# Tuning an antibody against a LigA domain protein

The surface this antibody covers has three parts: a helix rich in glutamate, a second helix bearing arginines and a histidine, and a tail at the end of the chain. It belongs to an extradiol ring-cleavage dioxygenase LigAB LigA subunit domain-containing protein from Chloroflexota, and the sequence shown may be just one domain of that protein.

Target: MSSLQLNAIATRALLDNQFQAAILNGPRRERLNDFDLSEEEIEAVMSIEAPNVDLFIRRLGHLMTTPHLAA

The binder is an antibody Fv, the paired variable domains of a heavy chain (HC) and a light chain (LC).

Starting design: VH: DVQLQESGPSLVKPSQTLSLTCSVTGDSVAKRSWSWIRKFPGNRLEYMGYVRYDGDIYYNPSLKSRISITRDTSKNQYYLDLNSVTTEDTATYYCANVRGLYWGQGTLVTVSA VL: DIVLTQSPATLSVTPGNSVSLSCRASQSVKENVHWYQQKSHESPRLLIKAADERVSGIPSRFSGSGSGTDFTLSINSVETEDFGMYFCQQALTHTMTFGGGTKLEIK

Predicted starting complex, target first:
């Protein structure tokens, strides 16, 4: 479940410029509440520091291979 | 502000069970993944295991027959039990979240006859 | 178990100089290596996660690089507060493991 939600975030960040801007430079936590994420998953995504969407997606991908977050 | 504090005995006899408590403040135990890590004399670190936010548990295979990690969300605590200890289990024990951002101070547990 | 080998075991440096600490994994861990600092009588402090991502609040003189099996922690212009132990950790597998550590000491 969480892996599907994290993948959905990545896909939307690539395809939706308003979402991308919010996730990189805006109200990231508010946008993450649109997804079915645990608090642990939200805090993990909030901890990502990335200047652009490509790095954000790469670092989001690391979360999907993290044992304590893998579904 | 998340803070963790280990508590429990500092001296345990061989063959007994080592039992430690991690008290968490500033966040809910139910919402994060939590681990136990120990540091042996000589600065070697060992990851003992963790409990996930959803309740799944993982133990280091080297400890699997002796270790238990549990939590009590009503007390906002999680626990370590290590059965059948020997002097080789003498170490400083840390509680930490799995992401490694929050650590307790550590508690030295000596196993000695 | 995935073995992490840190080298050197001890690294003596004059403050102001730069250093690199090595961590090598017995098999590929992709980018799933984290770096910790531990000073005497303190708990470990996370510096770098996922090979190259500096944790918020960590000074910019710390940087990480590498992927697969070879990883490096670099400290540009070492300060006196930086002396202590440094550990790498792999978190690719459920059986997470630490390296043996590098002691950074004043020359």
């Amino acid at each position: 479940m969480s892996s599907l939600q994290l993948n959905a975030i990545a896909t939307r960040a690539l395809l939706d410029n308003q979402f991308q801007a919010a996730i990189l430079n805006g109200p990231r936590r508010e946008r993450l509440n649109d997804f079915d994420l645990s608090e642990e998953e939200i805090e993990a995504v909030m901890s990502i520091e990335a200047p652009n969407v490509d790095l954000f997606i790469r670092r989001l991908g690391h979360l999907m291979t993290t044992p304590h977050l893998a579904a | 502000d998340v803070q963790l504090q280990e508590s429990g005995p500092s001296l345990v006899k061989p063959s007994q069970t080592l039992s430690l408590t991690c008290s968490v403040t500033g966040d809910s135990v139910a919402k994060r993944s939590w681990s136990w890590i120990r540091k042996f004399p000589g600065n070697r670190l060992e990851y003992m295991g963790y409990v996930r936010y959803d309740g799944d548990i993982y133990y280091n295979p080297s400890l699997k027959s002796r270790i238990s990690i549990t939590r009590d969300t009503s007390k906002n605590q999680y626990y370590l039990d290590l059965n059948s200890v020997t002097t080789e289990d003498t170490a400083t024990y840390y509680c930490a979240n799995v992401r490694g951002l929050y650590w307790g101070q550590g508690t030295l547990v000596t196993v000695s006859a | 178990d995935i073995v992490l080998t840190q080298s050197p075991a001890t690294l003596s440096v004059t403050p102001g100089n730069s250093v690199s600490l090595s961590c090598r994994a017995s098999q590929s861990v992709k980018e799933n290596v984290h770096w910790y600092q531990q000073k005497s009588h303190e708990s470990p402090r996370l510096l770098i996660k996922a090979a190259d991502e500096r944790v918020s609040g960590i000074p910019s003189r710390f940087s990480g690089s590498g992927s697969g099996t070879d990883f490096t922690l670099s400290i540009n212009s070492v300060e006196t507060e930086d002396f202590g132990m440094y550990f790498c950790q792999q978190a690719l597998t459920h059986t997470m493991t630490f390296g043996g550590g590098t002691k950074l000491e004043i020359k």

Binder residues carry an HC or LC label, and unlabelled residues belong to the target. Numbering runs sequentially along each chain, without an antibody numbering scheme. All structures and outcomes here are computed predictions, and none has been measured.

## 1. HC arginine 52 to isoleucine

With HC arginine 52 changed to isoleucine, the binder is predicted to hold the target far less firmly. In CDR-H2, the arginine rests against His68 and hydrogen bonds to the backbone of Ala70. The mutant yields no reliable bound structure, but a short hydrocarbon side chain cannot supply that bond, which may explain the loss. The starting design stays.

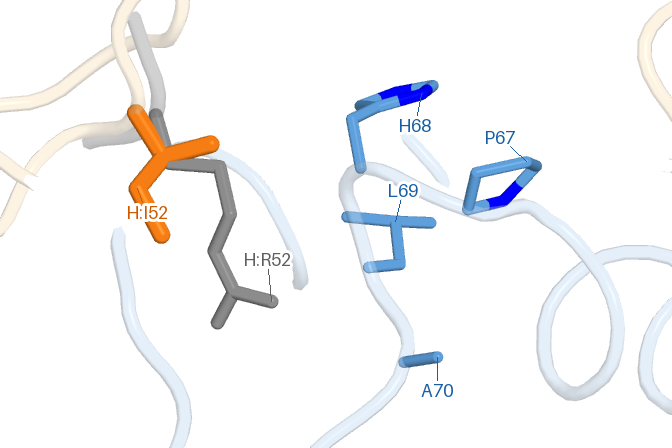
HC arginine 52 (gray) to isoleucine (orange), overlaid on the earlier pose, with target residues Pro67 through Ala70 in blue. In every panel, a dashed line is a polar contact in that particular model; a bond that most other predictions lack is treated as absent in the text.

## 2. LC asparagine 32 to leucine

After mutating LC asparagine 32 to leucine, predicted affinity increases. The CDR-L1 asparagine only grazes His62, Thr65 and Thr66, whereas leucine settles against His62 and Thr65. A nonpolar side chain probably suits the histidine's ring face and the threonine's methyl group.

Elsewhere, LC Glu31 gains a hydrogen bond to His62 and HC Arg32 reaches Glu43, while HC Ser33 loses touch with His68. This becomes the best design so far.

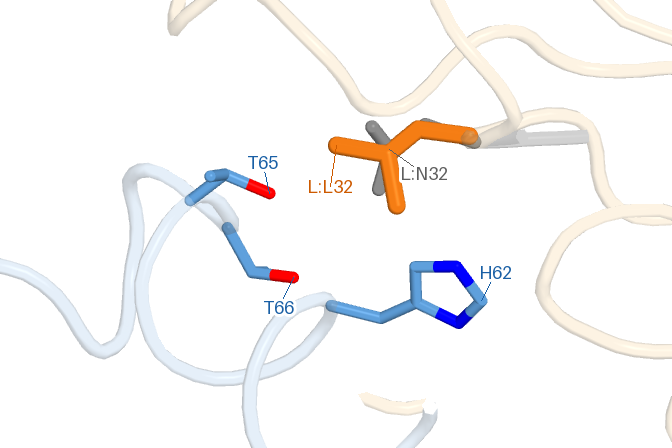
LC asparagine 32 to leucine, beside His62, Thr65 and Thr66.

## 3. LC leucine 92 to tryptophan

This design changes LC leucine 92 to tryptophan, and modelled binding declines. The CDR-L3 leucine skims Thr65 and Pro67. Tryptophan makes fuller contact with Thr65, and HC Arg99 gains a salt bridge to Glu40. However, LC Glu31 and LC Glu53 lose their hydrogen bonds to His62 and the Glu49 backbone, respectively, and HC Arg32 leaves Glu43. The bulky ring may nudge the wider interface out of register, so leucine stays.

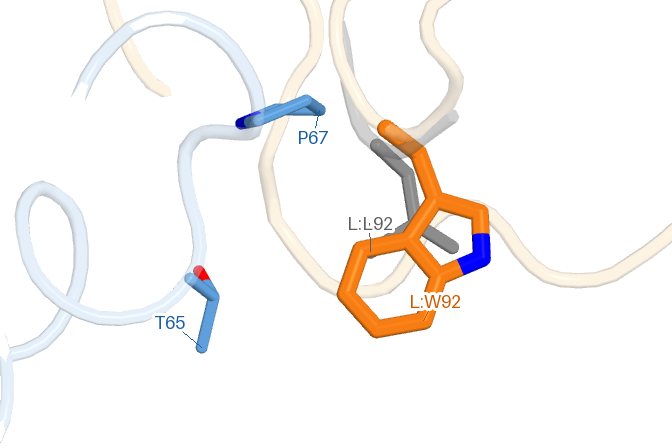
LC leucine 92 to tryptophan, with Thr65 and Pro67.

## 4. HC tyrosine 53 to arginine

The design carrying HC tyrosine 53 to arginine is predicted to fall far short of the best design so far. This CDR-H2 tyrosine lies against Ser38 and Glu40 and hydrogen bonds to Glu41. Arginine looks like a natural partner for the glutamates, yet the mutant cannot be placed on the target with confidence. Opposite charge apparently does not replace the ring's fit, and the mutation is dropped.

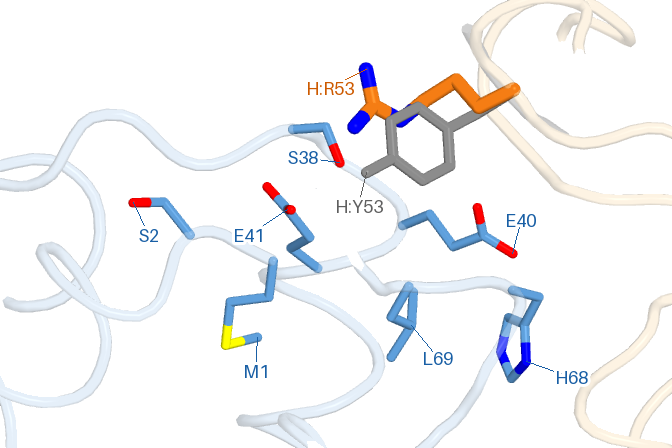
HC tyrosine 53 to arginine, near Ser38, Glu40, Glu41, His68 and Leu69.

## 5. HC tyrosine 53 to arginine, LC aspartate 52 to tryptophan

Combining HC tyrosine 53 to arginine with LC aspartate 52 to tryptophan seems to diminish predicted affinity sharply. Besides removing the tyrosine ring, this removes the CDR-L2 charge that forms salt bridges with Arg58 and Arg59. No dependable complex emerges, and neither mutation is kept. Since the HC mutation is very damaging alone, the tryptophan's share is unknown.

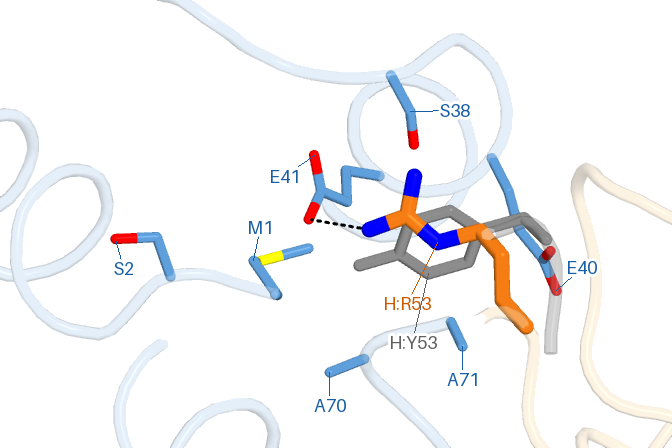
HC tyrosine 53 to arginine, with Ser38, Glu40, Glu41, Ala70 and Ala71.

## 6. LC aspartate 52 to proline

If LC aspartate 52 to proline is tested, it is expected to come out far behind the best design so far. Proline cannot pair with Arg58 and Arg59 as aspartate does, and it also restricts the loop's backbone. Either effect could matter, and there is no trustworthy structure to separate them. Aspartate stays.

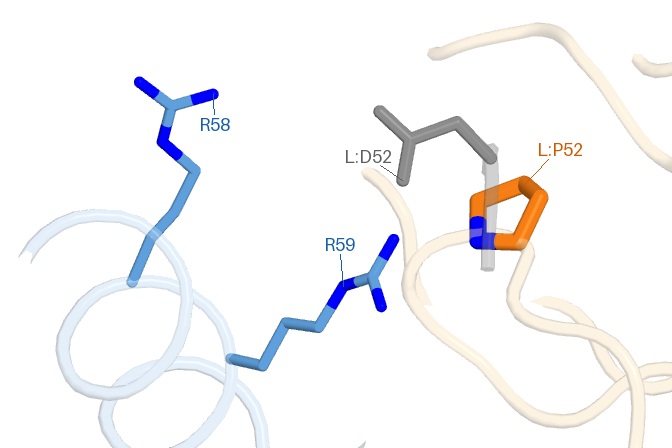
LC aspartate 52 to proline, with Arg58 and Arg59.

## 7. HC lysine 31 to arginine, LC methionine 96 to glutamate

With HC lysine 31 changed to arginine and LC methionine 96 to glutamate, the binder is predicted to hold the target about as firmly. The CDR-H1 lysine forms a salt bridge with Glu39 and a backbone hydrogen bond with Glu40, while arginine merely brushes Glu40. In CDR-L3, both methionine and glutamate sit at the fringe of His68.

HC Ser33 gains a hydrogen bond to Glu40, but HC Arg32 loses its packing and HC Asp27 approaches the like-charged Glu43. These contacts do not readily explain the even result. Neither mutation is carried forward.

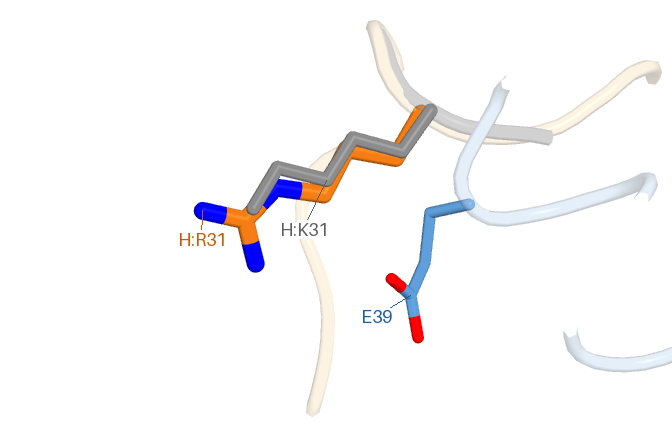
HC lysine 31 to arginine, beside Glu39.

## 8. HC arginine 32 to tyrosine

Following HC arginine 32 to tyrosine, computed affinity rises above that of the best design so far. Both side chains lie against Glu40 and Glu43 from CDR-H1, and neighbouring HC Ser33 now hydrogen bonds to Glu40. The ring may cover the glutamates' carbon stems while giving up less flexibility than arginine does. The tyrosine is kept, joining LC Leu32.

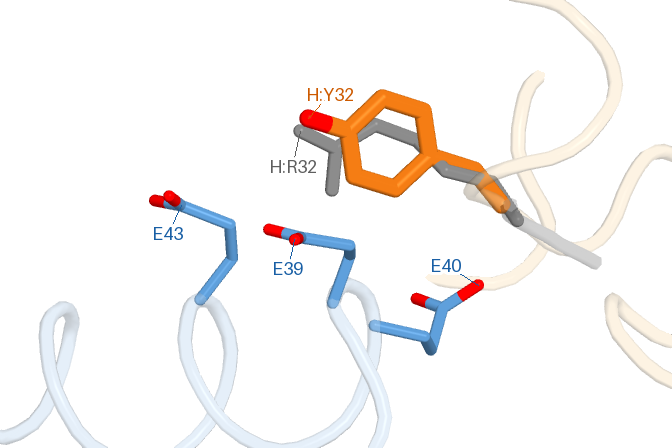
HC arginine 32 to tyrosine, with Glu39, Glu40 and Glu43.

## 9. HC tyrosine 53 to isoleucine

The mutation here is HC tyrosine 53 to isoleucine, and the predicted result is a steep decline in binding. Tyrosine covers Ser38 and Glu40, whereas the mutant finds no convincing position on the target. Taken with the arginine result, this suggests that the site depends on tyrosine's flat shape, its hydroxyl or both. Tyrosine stays.

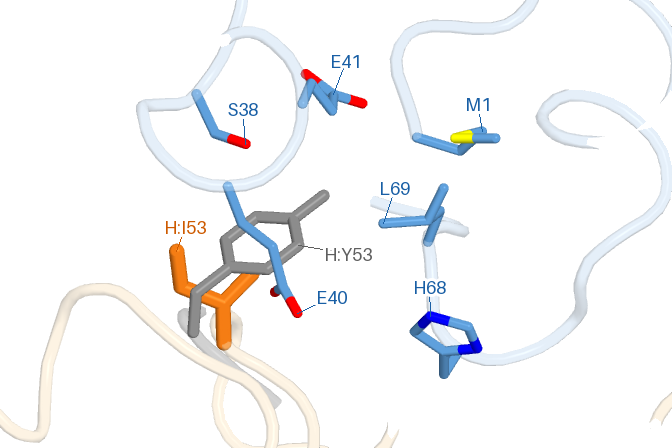
HC tyrosine 53 to isoleucine, among Ser38, Glu40, Glu41, His68 and Leu69.

## 10. HC lysine 31 to glutamate, HC tyrosine 53 to tryptophan

Together, HC lysine 31 to glutamate and HC tyrosine 53 to tryptophan are predicted to underperform the best design so far by a wide margin. The original residues contact the stretch from Ser38 to Glu40, and the mutant's placement is uncertain. Glutamate could repel Glu39, and tryptophan could be too large for the tyrosine's space. Neither can be blamed individually, and both are discarded.

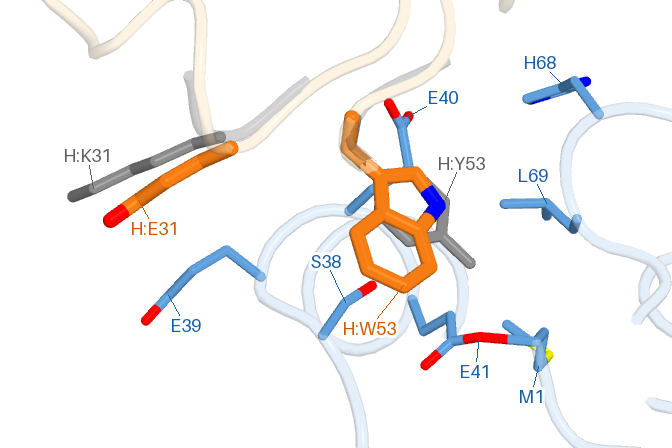
HC lysine 31 to glutamate and HC tyrosine 53 to tryptophan, overlaid on the earlier pose, with Ser38 through Glu41, His68 and Leu69.

## 11. LC glutamate 31 to valine

Mutating LC glutamate 31 to valine appears to lower modelled affinity. Valine still touches His62 from CDR-L1, but LC Leu32 and LC Ala50 lose contact with that histidine, and LC Asp52 loses its salt bridge to Arg58. The glutamate may help seat the light chain along this helix, and it is retained.

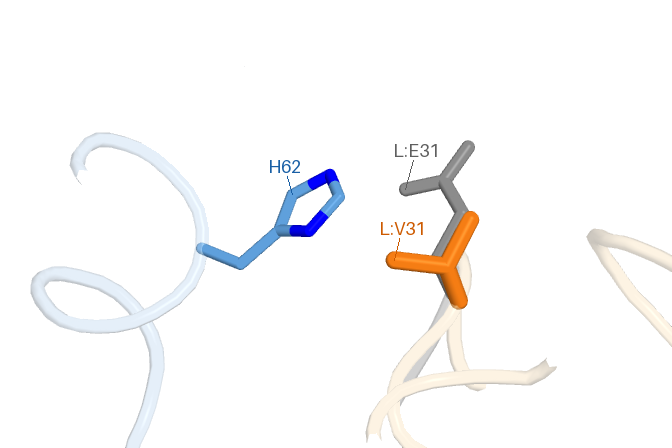
LC glutamate 31 to valine, next to His62.

## 12. LC leucine 32 to threonine, LC lysine 49 to leucine

A design with LC leucine 32 to threonine and LC lysine 49 to leucine is expected to land far behind the best design so far. Threonine offers less nonpolar surface to His62 and Thr65, and leucine cannot reproduce the framework lysine's hydrogen bonds to the side chain and backbone of Ser47. No reliable complex is obtained, and either mutation could be responsible. Both are dropped.

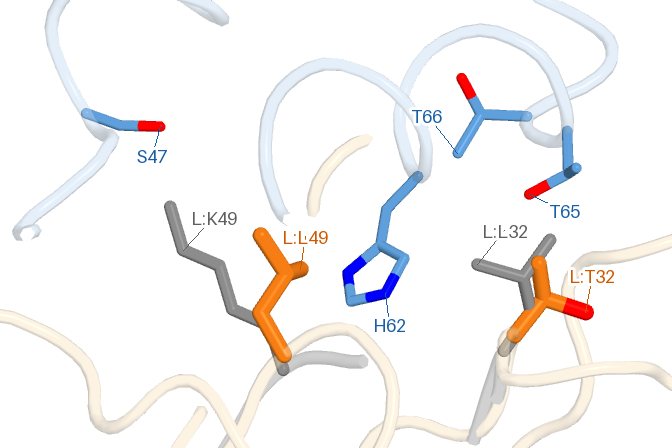
LC leucine 32 to threonine and LC lysine 49 to leucine, with Ser47, His62, Thr65 and Thr66.

## 13. LC leucine 32 to lysine

With LC leucine 32 changed to lysine, the binder's predicted hold weakens. Lysine keeps contact with Thr65 and adds hydrogen bonds to Thr65, Thr66 and the His62 backbone, while HC Arg99 pairs with Glu40. Yet neither the new lysine nor LC Ala50 now packs against His62. The added bonds probably fail to repay the lost packing and the cost of stripping water from a charge. Leucine stays.

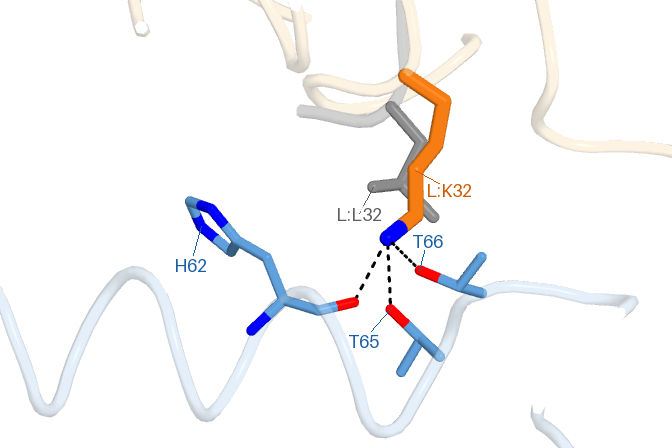
LC leucine 32 to lysine, beside His62, Thr65 and Thr66.

## 14. HC arginine 99 to histidine

After mutating HC arginine 99 to histidine, predicted affinity decreases. From CDR-H3, arginine reaches Ala44 and hydrogen bonds to Ser47. The shorter histidine instead meets Glu40, His68 and Leu69, with a hydrogen bond to His68. HC Arg52 also loses its bond to the Ala70 backbone, as does LC Lys49 to the Ser47 backbone. Arginine's reach along the acidic helix seems useful, and it remains.

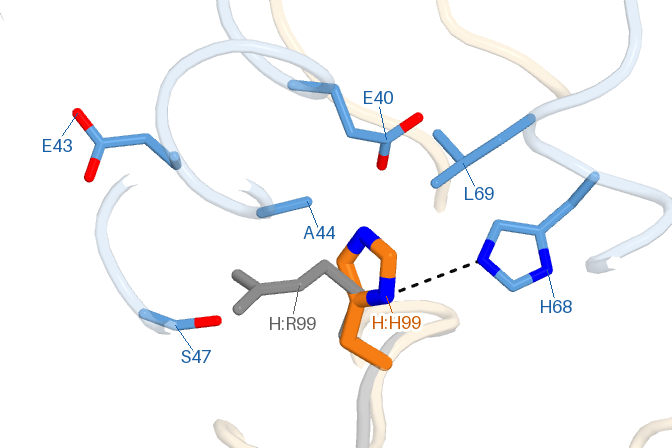
HC arginine 99 to histidine, with Glu40, Glu43, Ala44, Ser47, His68 and Leu69.

## 15. HC valine 98 to proline, LC alanine 91 to aspartate

This design changes HC valine 98 to proline and LC alanine 91 to aspartate, and predicted binding improves. In CDR-H3, proline preserves valine's contact with His68. In CDR-L3, alanine hardly reaches Thr66 and Pro67, whereas aspartate sits against His68 and hydrogen bonds to it and to Thr66.

HC Arg52 also gains a bond to the Pro67 backbone, HC Arg99 forms a salt bridge with Glu40, and LC Leu32 extends to Thr66. Aspartate may anchor the tail while proline stiffens its own loop, but their contributions cannot be separated. Both are kept.

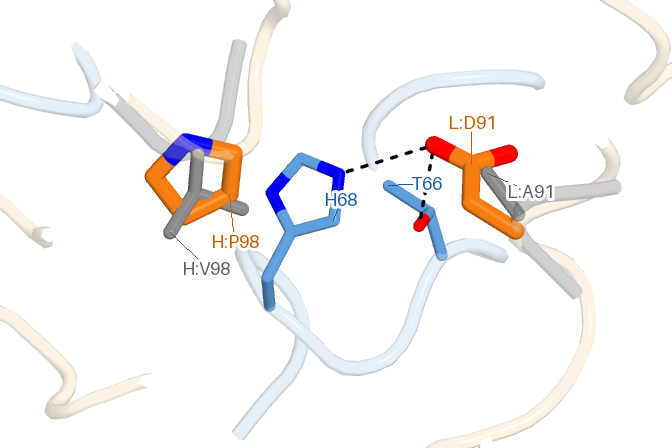
HC valine 98 to proline and LC alanine 91 to aspartate, with Thr66 and His68.

## The resulting antibody

Design 15 is the best overall. It carries LC leucine 32, HC tyrosine 32, HC proline 98 and LC aspartate 91, and is predicted to bind far better than the start, with a confidently modelled interface.

Final design: VH: DVQLQESGPSLVKPSQTLSLTCSVTGDSVAKYSWSWIRKFPGNRLEYMGYVRYDGDIYYNPSLKSRISITRDTSKNQYYLDLNSVTTEDTATYYCANPRGLYWGQGTLVTVSA VL: DIVLTQSPATLSVTPGNSVSLSCRASQSVKELVHWYQQKSHESPRLLIKAADERVSGIPSRFSGSGSGTDFTLSINSVETEDFGMYFCQQDLTHTMTFGGGTKLEIK

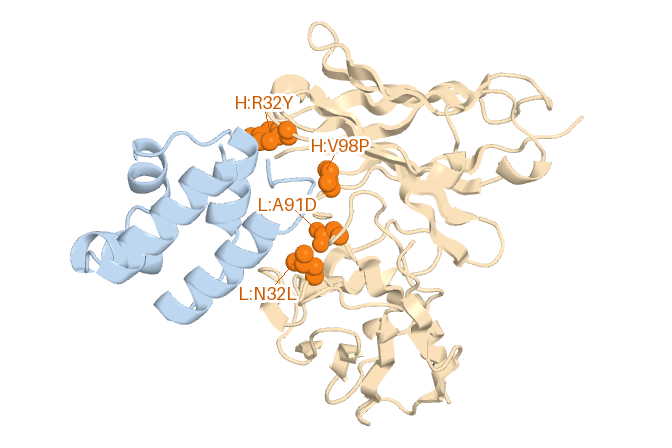
The final complex, with the target pale blue, the binder pale orange and the mutated side chains as orange spheres.

## What this target wants from a binder

Along the acidic helix, the predictions favor tyrosine over arginine at HC positions 32 and 53, despite the surrounding glutamates. They do favor the long HC Arg99, and LC Lys49 supplies hydrogen bonds to Ser47.

On the second helix, they favor an acidic residue facing Arg58 and Arg59, as LC Asp52 provides, with nonpolar LC Leu32 against His62 and Thr65 and LC Glu31 alongside.

At the tail, they favor hydrogen bonding partners and close packing around His68. HC Arg52 reaches the backbone, while LC Asp91 and HC Pro98 are supported only as a pair.

The predictions argue against replacing HC Tyr53, shortening HC Arg52 or HC Arg99, and introducing proline at LC position 52, valine at LC position 31, lysine at LC position 32 or tryptophan at LC position 92. They also favor judging a mutation across the whole interface, since a new local contact can come with losses elsewhere.